The binder covered a patch of the target where a helix lay beside the exposed edge of a β-strand. Small hydrophobic side chains lined the middle of this surface, with charged residues and a proline-rich loop around them. The target was an alphaproteobacterial phage tail assembly chaperone (protein E, also called 41 or 14), and its partner was a 76-residue minibinder. All structures and effects on binding were computed, not measured.

Target sequence: MITEIRHIIFSNDELKLVFQTVPLEGFDPSRRIMRVQVVEGPPPSVRLQSDGVSGPRGELEVESYQLARLIVAYCREKRIPLPKDALKTIHAQGDALCFSIMSTLG

Starting binder sequence: NLSIKELRKRAKAILKDPKVREFAAKKGLDADAFLEALDPGFRMASGKGLSKKEIKKLVKLLEKAYKAYRKAKKKQ

Predicted complex (target, then binder):
């Protein structure tokens, strides 16, 4: 049995691109994201801080269920291969978000 | 009080229609990505899939988009 593992590491800057690329309800895409904070969990989440003086409207927590769909959608948009039968996991790794894909051959 | 299996089946049924898929995609709900996130092979840090509560939230998000689609279709 051969096992192949890929790790796709989303830095804070790459996470900004995820949230600017894939539409997210409650997020105004015209606003600039000033800060991204990965919350380890479990389950992991991400806090976004947008520019502006509107206070609460500039702050958004992206829960794990949203992270799951958003990360996959971003990978598909960027044509990053995602094997159908692979085990896929999301976890915090320091200040980054790690998307791990494990395939079993045979 | 739908089971996880019934919630997944509900989502698949909604996303069968290509026009619904196109409409949902405009709201950020790419069908393939959505269904992948619901798949039992998708795990969070705990090594477990999304909880039933999380799956309910995903399906509610899709149902909201579907209701918006139906309203838009009636206006045409």
């Amino acid at each position: 049995m051969i096992t192949e593992i890929r790790h796709i590491i989303f830095s804070n800057d790459e996470l900004k691109l995820v949230f600017q690329t894939v539409p997210l309800e409650g997020f105004d895409p015209s606003r600039r994201i000033m800060r991204v904070q990965v919350v380890e969990g479990p389950p992991p989440s991400v806090r976004l801080q947008s520019d502006g003086v509107s206070g609460p409207r500039g702050e958004l927590e992206v829960e794990s269920y949203q992270l799951a769909r958003l990360i996959v959608a971003y990978c598909r948009e960027k044509r990053i291969p995602l094997p159908k039968d692979a085990l896929k996991t999301i976890h915090a790794q320091g200040d980054a978000l790690c998307f791990s894909i494990m395939s079993t051959l045979g | 009080n739908l089971s996880i299996k019934e919630l997944r089946k509900r989502a698949k049924a909604i996303l069968k229609d290509p026009k619904v898929r196109e409409f949902a995609a405009k709201k950020g709900l790419d069908a393939d990505a959505f269904l992948e996130a619901l798949d039992p092979g998708f795990r969070m840090a705990s090594g477990k899939g999304l909880s039933k509560k999380e799956i309910k939230k995903l399906v509610k998000l899709l149902e909201k988009a579907y209701k918006a689609y139906r309203k838009a279709k009636k206006k045409q």

In the starting model, the binder's third helix lay against target A68, R69, V72 and A73, and its fourth helix covered target Y65. A short binder strand and its flanking residues paired with the backbone of target K88 and I90. Each round mutated the baseline, meaning the best binder so far, and was judged against it.

## Round 1: G28Q and A33I

Once G28Q and A33I were introduced, the binder was predicted to bind far more loosely. Its G28 backbone had hydrogen-bonded to target R69, and its A33 had rested on target V72 and A73. The variant could not be placed reliably. Isoleucine may have been too bulky for the alanine's site, although losing a flexible loop glycine could also have mattered.

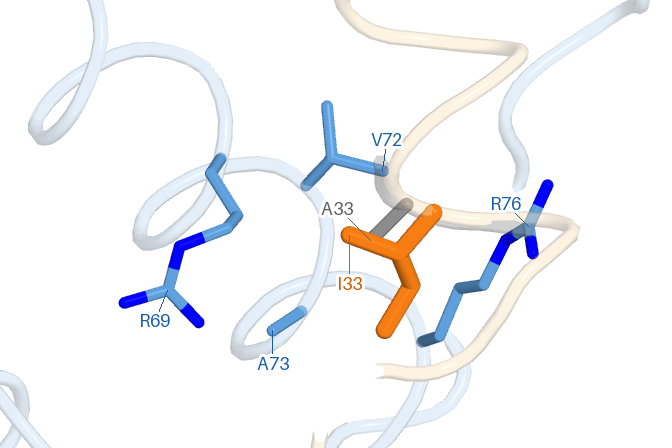
A33I is shown near target V72 and A73, with the old side chain gray, the new one orange and target residues blue. In every panel, a dashed line is a polar contact in that particular model; some don't hold up in repeat predictions, and the text doesn't count them.

## Round 2: E54W and L61E

With E54W and L61E, the complex was expected to be less stable. Binder position 54 traded a hydrogen bond to target S64 for packing against target P43 and Y65. Position 61 exchanged packing on target R69 for a salt bridge to it and a hydrogen bond to target Q66. Meanwhile, binder L50 left target Y65 and binder L58 left target R69, losses that perhaps outweighed the new contacts.

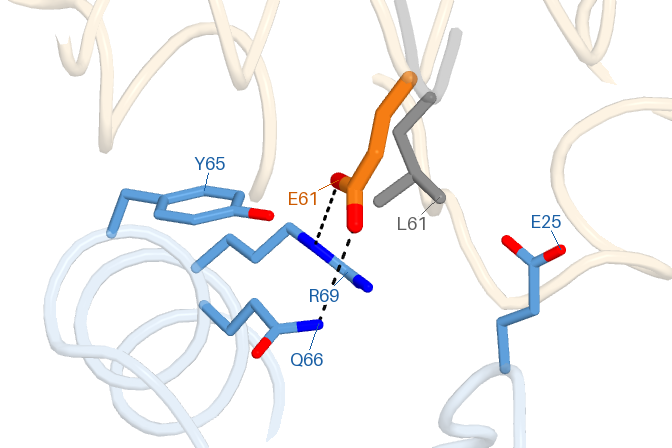
L61E is shown with target E25, Y65, Q66 and R69.

## Round 3: K27V and E36V

The modelled grip of the K27V and E36V variant was much looser than the baseline's. Binder K27 had only grazed target P23, whereas binder E36 had lain against target V72 and formed a salt bridge with target K88. No dependable arrangement emerged for the variant, so the round could not show which mutation was responsible.

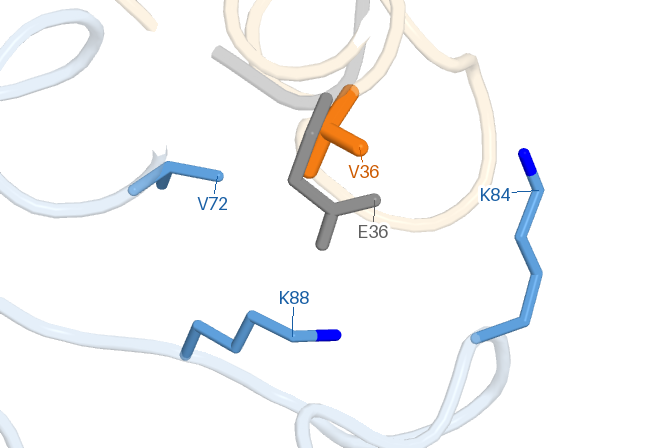
E36V is overlaid on the earlier design's pose beside target V72, K84 and K88.

## Round 4: A33F and F42D

The binder bearing A33F and F42D fell far short of the baseline in the prediction. Its F42 had nestled among target A68, V72, K88, I90 and F99, bridging helix and strand. Aspartate would put a charge into that largely nonpolar site, while phenylalanine at binder position 33 might crowd target V72 and A73. Either could explain why the complex became poorly defined.

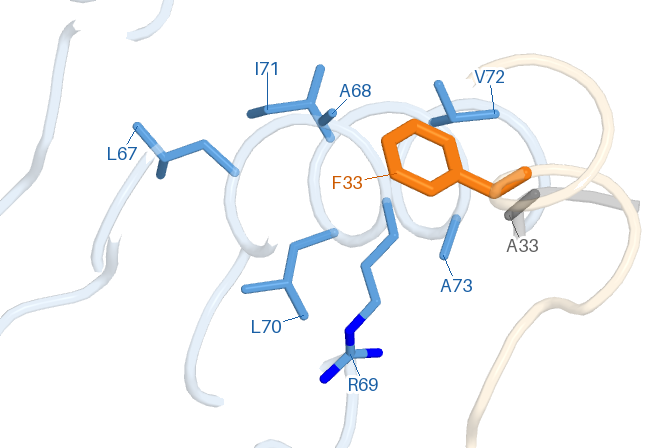
A33F is overlaid on the earlier design's pose against target residues L67 to A73.

## Round 5: A33Q and R43Q

Swapped into the baseline, A33Q and R43Q severely impaired predicted binding. Binder R43 had lain along target L87 and T89, with backbone hydrogen bonds to target K88 and I90. Glutamine could in principle keep those bonds, which cast suspicion on the enlargement of binder A33. However, the variant's placement was uncertain, and neither mutation was tested alone.

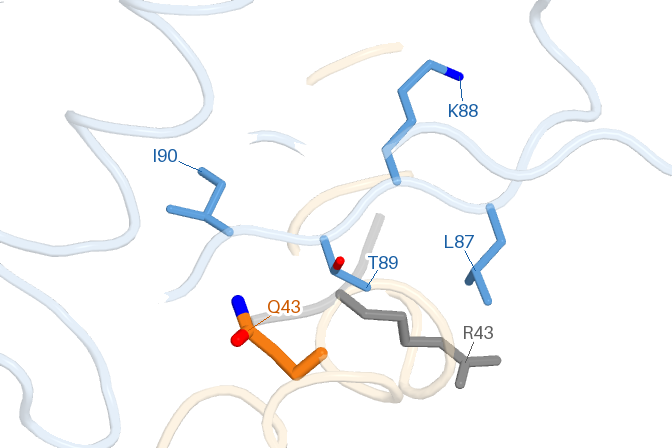
R43Q is shown beside target L87, K88, T89 and I90.

## Round 6: E36D and G41L

E36D with G41L seemed, by computation, to hurt binding badly. Shortening binder E36 may have withdrawn it from target V72 and K88. Binder G41 had made a backbone hydrogen bond with target K88, possibly in a conformation that leucine adopts poorly. With no trustworthy model of the new complex, both explanations remained conjecture.

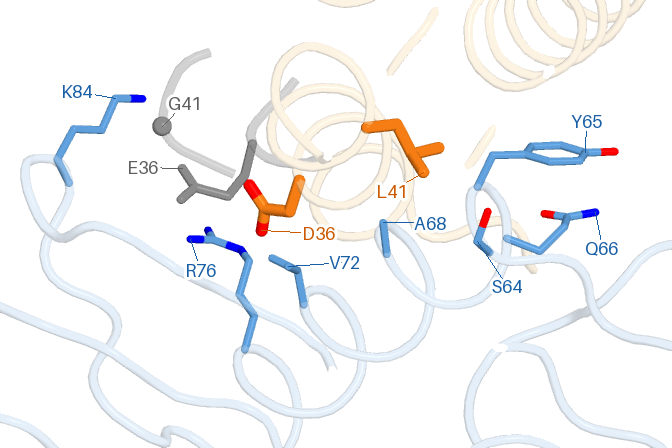
E36D and G41L are overlaid on the earlier design's pose, with target residues including A68, V72, R76 and K84.

## Round 7: D32E and E54D

Once it carried D32E and E54D, the binder was predicted to bind more tightly. Binder position 32 stayed against target R76 but lost its salt bridge, while binder D30 added packing to its own salt bridge with that arginine. Binder D54 leaned on target Y65, where the glutamate had hydrogen-bonded to target S64. Both mutations preserved charge, so the gain probably reflected a better fit. The pair entered the baseline.

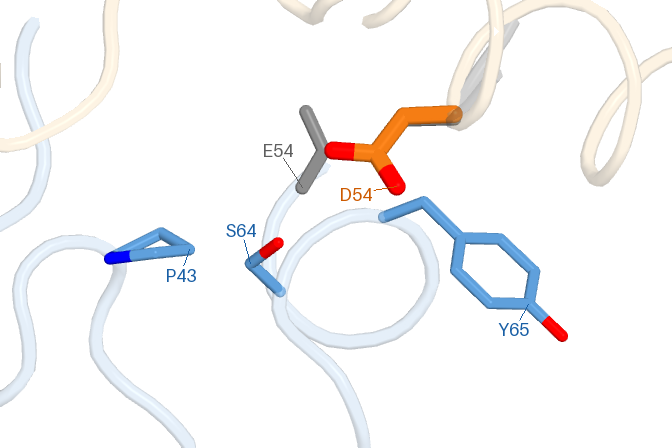
E54D is shown with target P43, S64 and Y65.

## Round 8: D30E and K57L

On acquiring D30E and K57L, the binder was expected to form a less stable complex. Its E30 retained the salt bridge to target R76 but no longer packed there. Its L57 still touched target Y65 but could not replace the lysine's salt bridge to target E63. Either loss may have contributed.

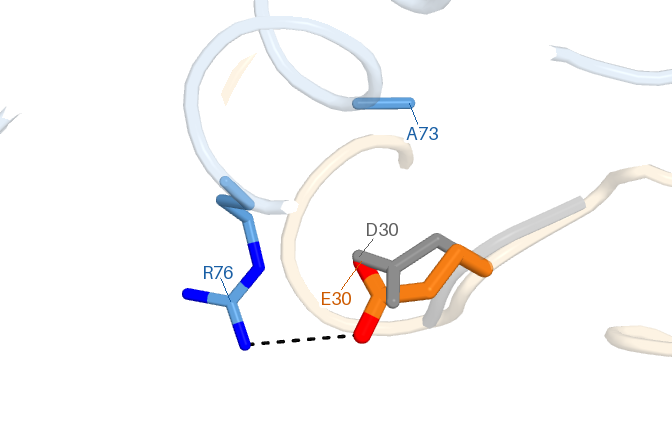
D30E is shown beside target A73 and R76.

## Round 9: K27Y and A33L

The predicted hold of the K27Y and A33L variant was far weaker than the baseline's. No convincing bound arrangement was found. Leucine, like the other larger residues tried at binder position 33, may not have fitted against target V72 and A73. Yet binder K27, despite merely brushing target P23, had also been replaced in an earlier steep decline and could not be cleared.

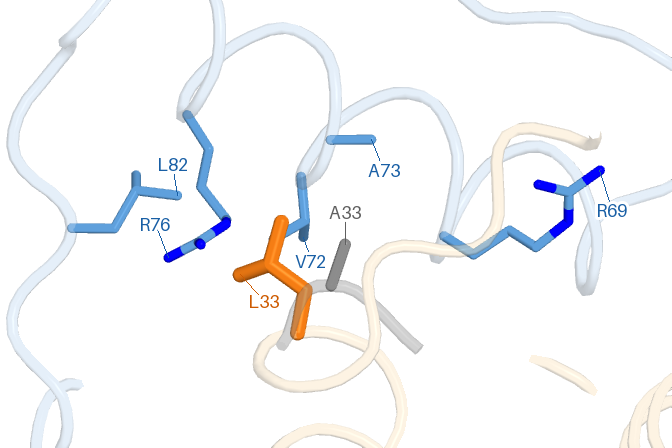
A33L is overlaid on the earlier design's pose near target R69, V72, A73 and R76.

## Round 10: A45P

The binder bearing A45P underperformed the baseline in the calculation. Proline kept contact with target H91 and reached target P44, but the backbone hydrogen bond to target I90 disappeared. Binder R43 also lost its bond to that residue, and binder M44 slipped off target P44 and S64. Proline lacks an amide hydrogen and restricts the backbone, so it probably frayed the strand pairing.

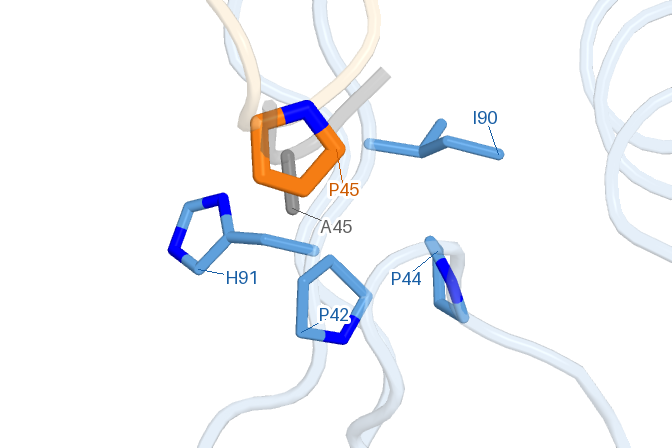
A45P is shown with target P42, P44, I90 and H91.

## Round 11: F34V and A37V

Placed in the baseline, F34V and A37V boosted predicted binding. Binder F34 had scarcely reached target R69, and its replacement made no consistent contact. Binder V37 kept the alanine's partners, target A68 and R69, while binder L61 shifted from target R69 to Y65. Valine may have filled the space at position 37 better, or removing the phenylalanine may have let the helix settle. Both mutations were carried forward.

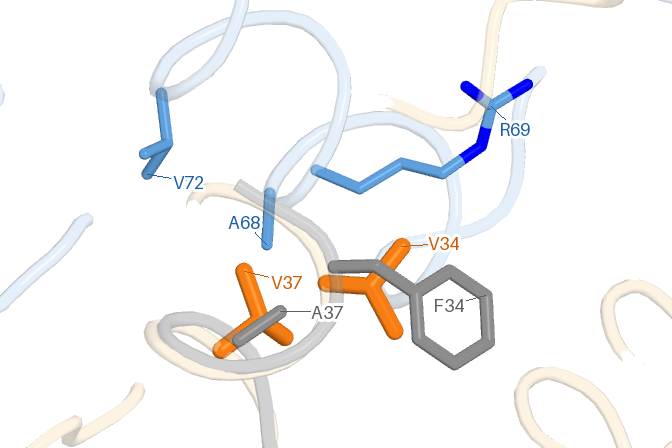
A37V and F34V are shown with target A68, R69 and V72.

## Round 12: E36V

E36V appeared to help binding in the model. The valine still lay against target V72 and K88, giving up the salt bridge to the lysine. Binder D30 gained contact with target A73, and binder V34 and L58 with target R69, although polar links from binder G28 and K64 were lost. A nonpolar side chain plausibly suited the neighboring valine and the lysine's hydrocarbon stem.

E36V joined the baseline. Its result suggested that the decline in round 3 had arisen from K27V or from the different sequence background.

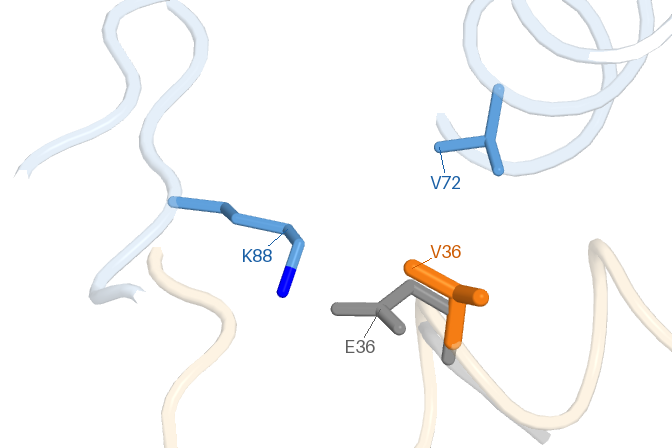
E36V is shown beside target V72 and K88.

## Round 13: M44Q

With M44Q in place, the binder was predicted to attach much more loosely. In the baseline, its methionine had rested on target P43 and P44, whereas the variant had no well-defined position on the target. Glutamine is similar in length but ends in a polar amide, so this single mutation suggested that the proline rings needed a hydrophobic partner.

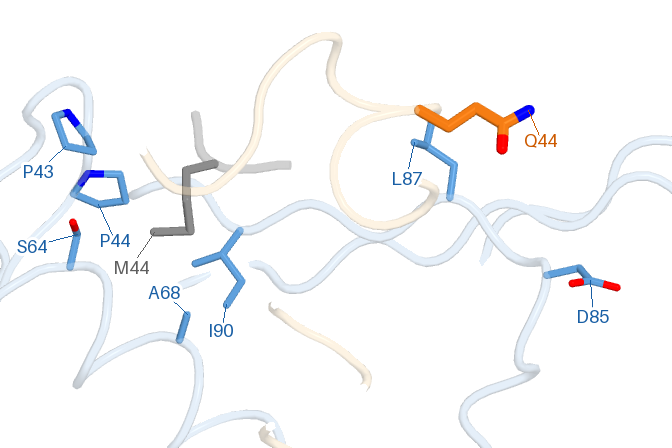
M44Q is overlaid on the earlier design's pose, with target residues including P43, P44, S64 and I90.

## Round 14: V34W and L61Y

Given V34W and L61Y, the complex was expected to be far less stable. Binder W34 spread across target Y65, Q66 and R69, but binder Y61 left target R69 and only skimmed target E25 and Q66. Binder L29 and V37 also lost that arginine, and binder D30 lost target A73. The large rings may have disrupted more packing than they supplied.

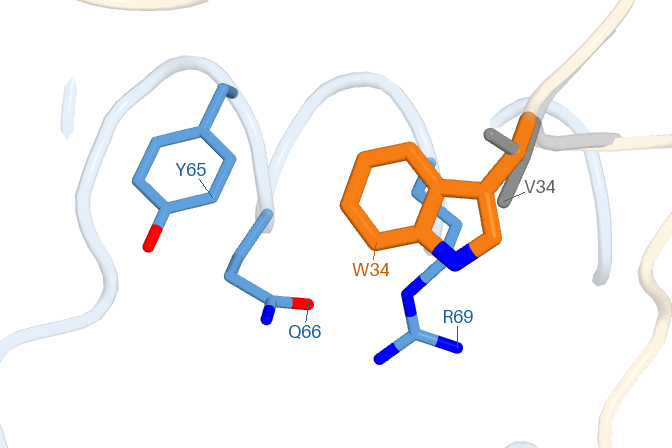
V34W is shown with target Y65, Q66 and R69.

## Round 15: E32R

The E32R variant's computed grip was looser than the baseline's. The new arginine still touched target R76, but now brought positive charge close to positive charge. Repulsion was the likely cost, and a restored salt bridge between binder K64 and target E25 apparently did not offset it.

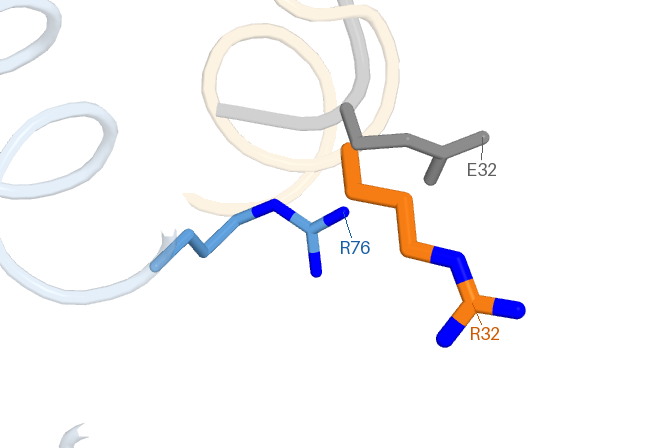
E32R is shown beside target R76.

## Round 16: V34A and F42T

The binder bearing V34A and F42T was predicted to perform far below the baseline. It could not be positioned with any certainty. Alanine may have lost binder V34's contact with target R69, and threonine was probably too small to fill the phenylalanine's site among target A68, V72, I90 and F99. As in round 4, binder F42 was implicated without being isolated.

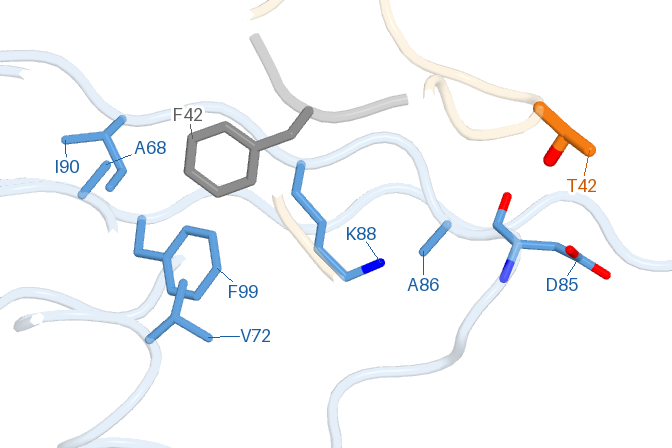
F42T is overlaid on the earlier design's pose among target A68, V72, K88, I90 and F99.

## Round 17: V37T and L58E

Introduced into the baseline, V37T and L58E sharply reduced modelled binding. Binder T37 still touched target A68, R69 and V72, and binder E58 kept its contacts with target Y65 and R69 while adding a salt bridge to the latter. Elsewhere, contacts shifted, with binder F42 losing target V72 and binder L61 losing target R69. Both mutations placed polar groups in packed positions, where shedding water may have cost more than the salt bridge returned.

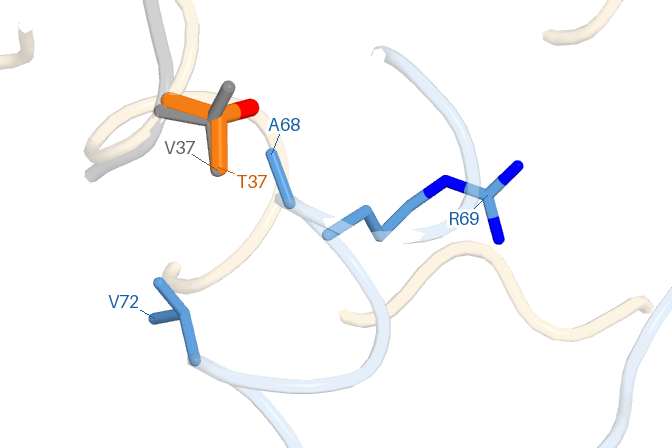
V37T is shown against target A68, R69 and V72.

## Round 18: V37I

V37I seemed to hurt binding in the prediction. Isoleucine kept target A68 and R69 but lost target V72. Binder F42 also parted from target V72 and F99, and binder L58 from target R69. One extra carbon apparently sufficed to push neighboring side chains out of place.

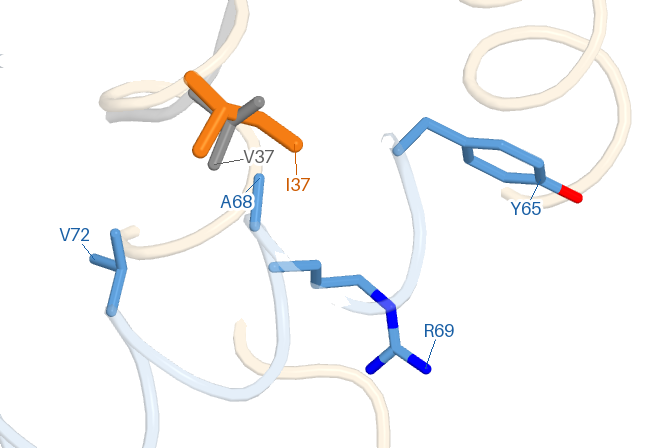
V37I is shown with target Y65, A68, R69 and V72.

## Round 19: E63K

Once E63K was made, the binder was predicted to bind about as before. Neither side chain at binder position 63 made lasting contact with the target, which probably explained why a charge reversal mattered so little. Binder K64 regained its salt bridge with target E25 without evident benefit, and the baseline was unchanged.

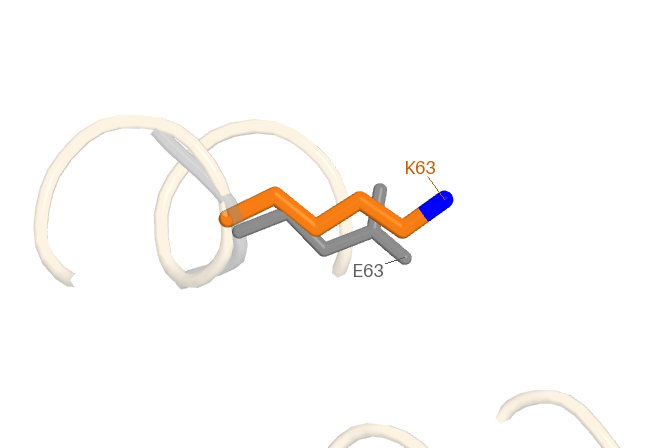
E63K is shown on the binder, with no target residue near enough to be drawn.

## What the target favored

The best design was the baseline established in round 12. It carried D32E, F34V, E36V, A37V and E54D, and was predicted to bind far better than the starting binder, with a confidently modelled interface.

Final binder sequence: NLSIKELRKRAKAILKDPKVREFAAKKGLDAEAVLVVLDPGFRMASGKGLSKKDIKKLVKLLEKAYKAYRKAKKKQ

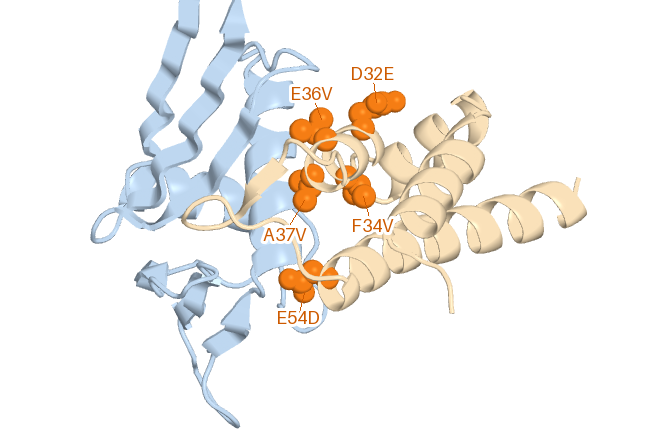
The whole final complex is shown with the target pale blue, the binder pale orange and side chains that differ from the start as orange spheres.

Against target A68, R69, V72 and A73, the predictions favored compact nonpolar side chains: alanine at binder position 33 and valines at 34, 36 and 37. Single mutations supported valine over glutamate at 36 and over isoleucine at 37. Every enlargement at 33 fared badly, although each came with a second mutation.

Along the target's strand, the predictions favored intact backbone pairing from binder G41, R43 and A45, with no proline at 45. Hydrophobic side chains accompanied that pairing: binder F42 between the target's helix and strand, and binder M44 on its prolines. The evidence was direct for the methionine and came from paired mutations for the phenylalanine.

At the rim, the favored binder had acidic residues at 30 and 32 near target R76, aspartate at 54 beside target S64 and Y65, lysine at 57 opposite target E63, and leucines at 58 and 61 against target R69. The predictions argued against positive charge beside target R76, large rings together at binder positions 34 and 61, and polar replacements for packed hydrophobic residues, even in variants that gained a salt bridge.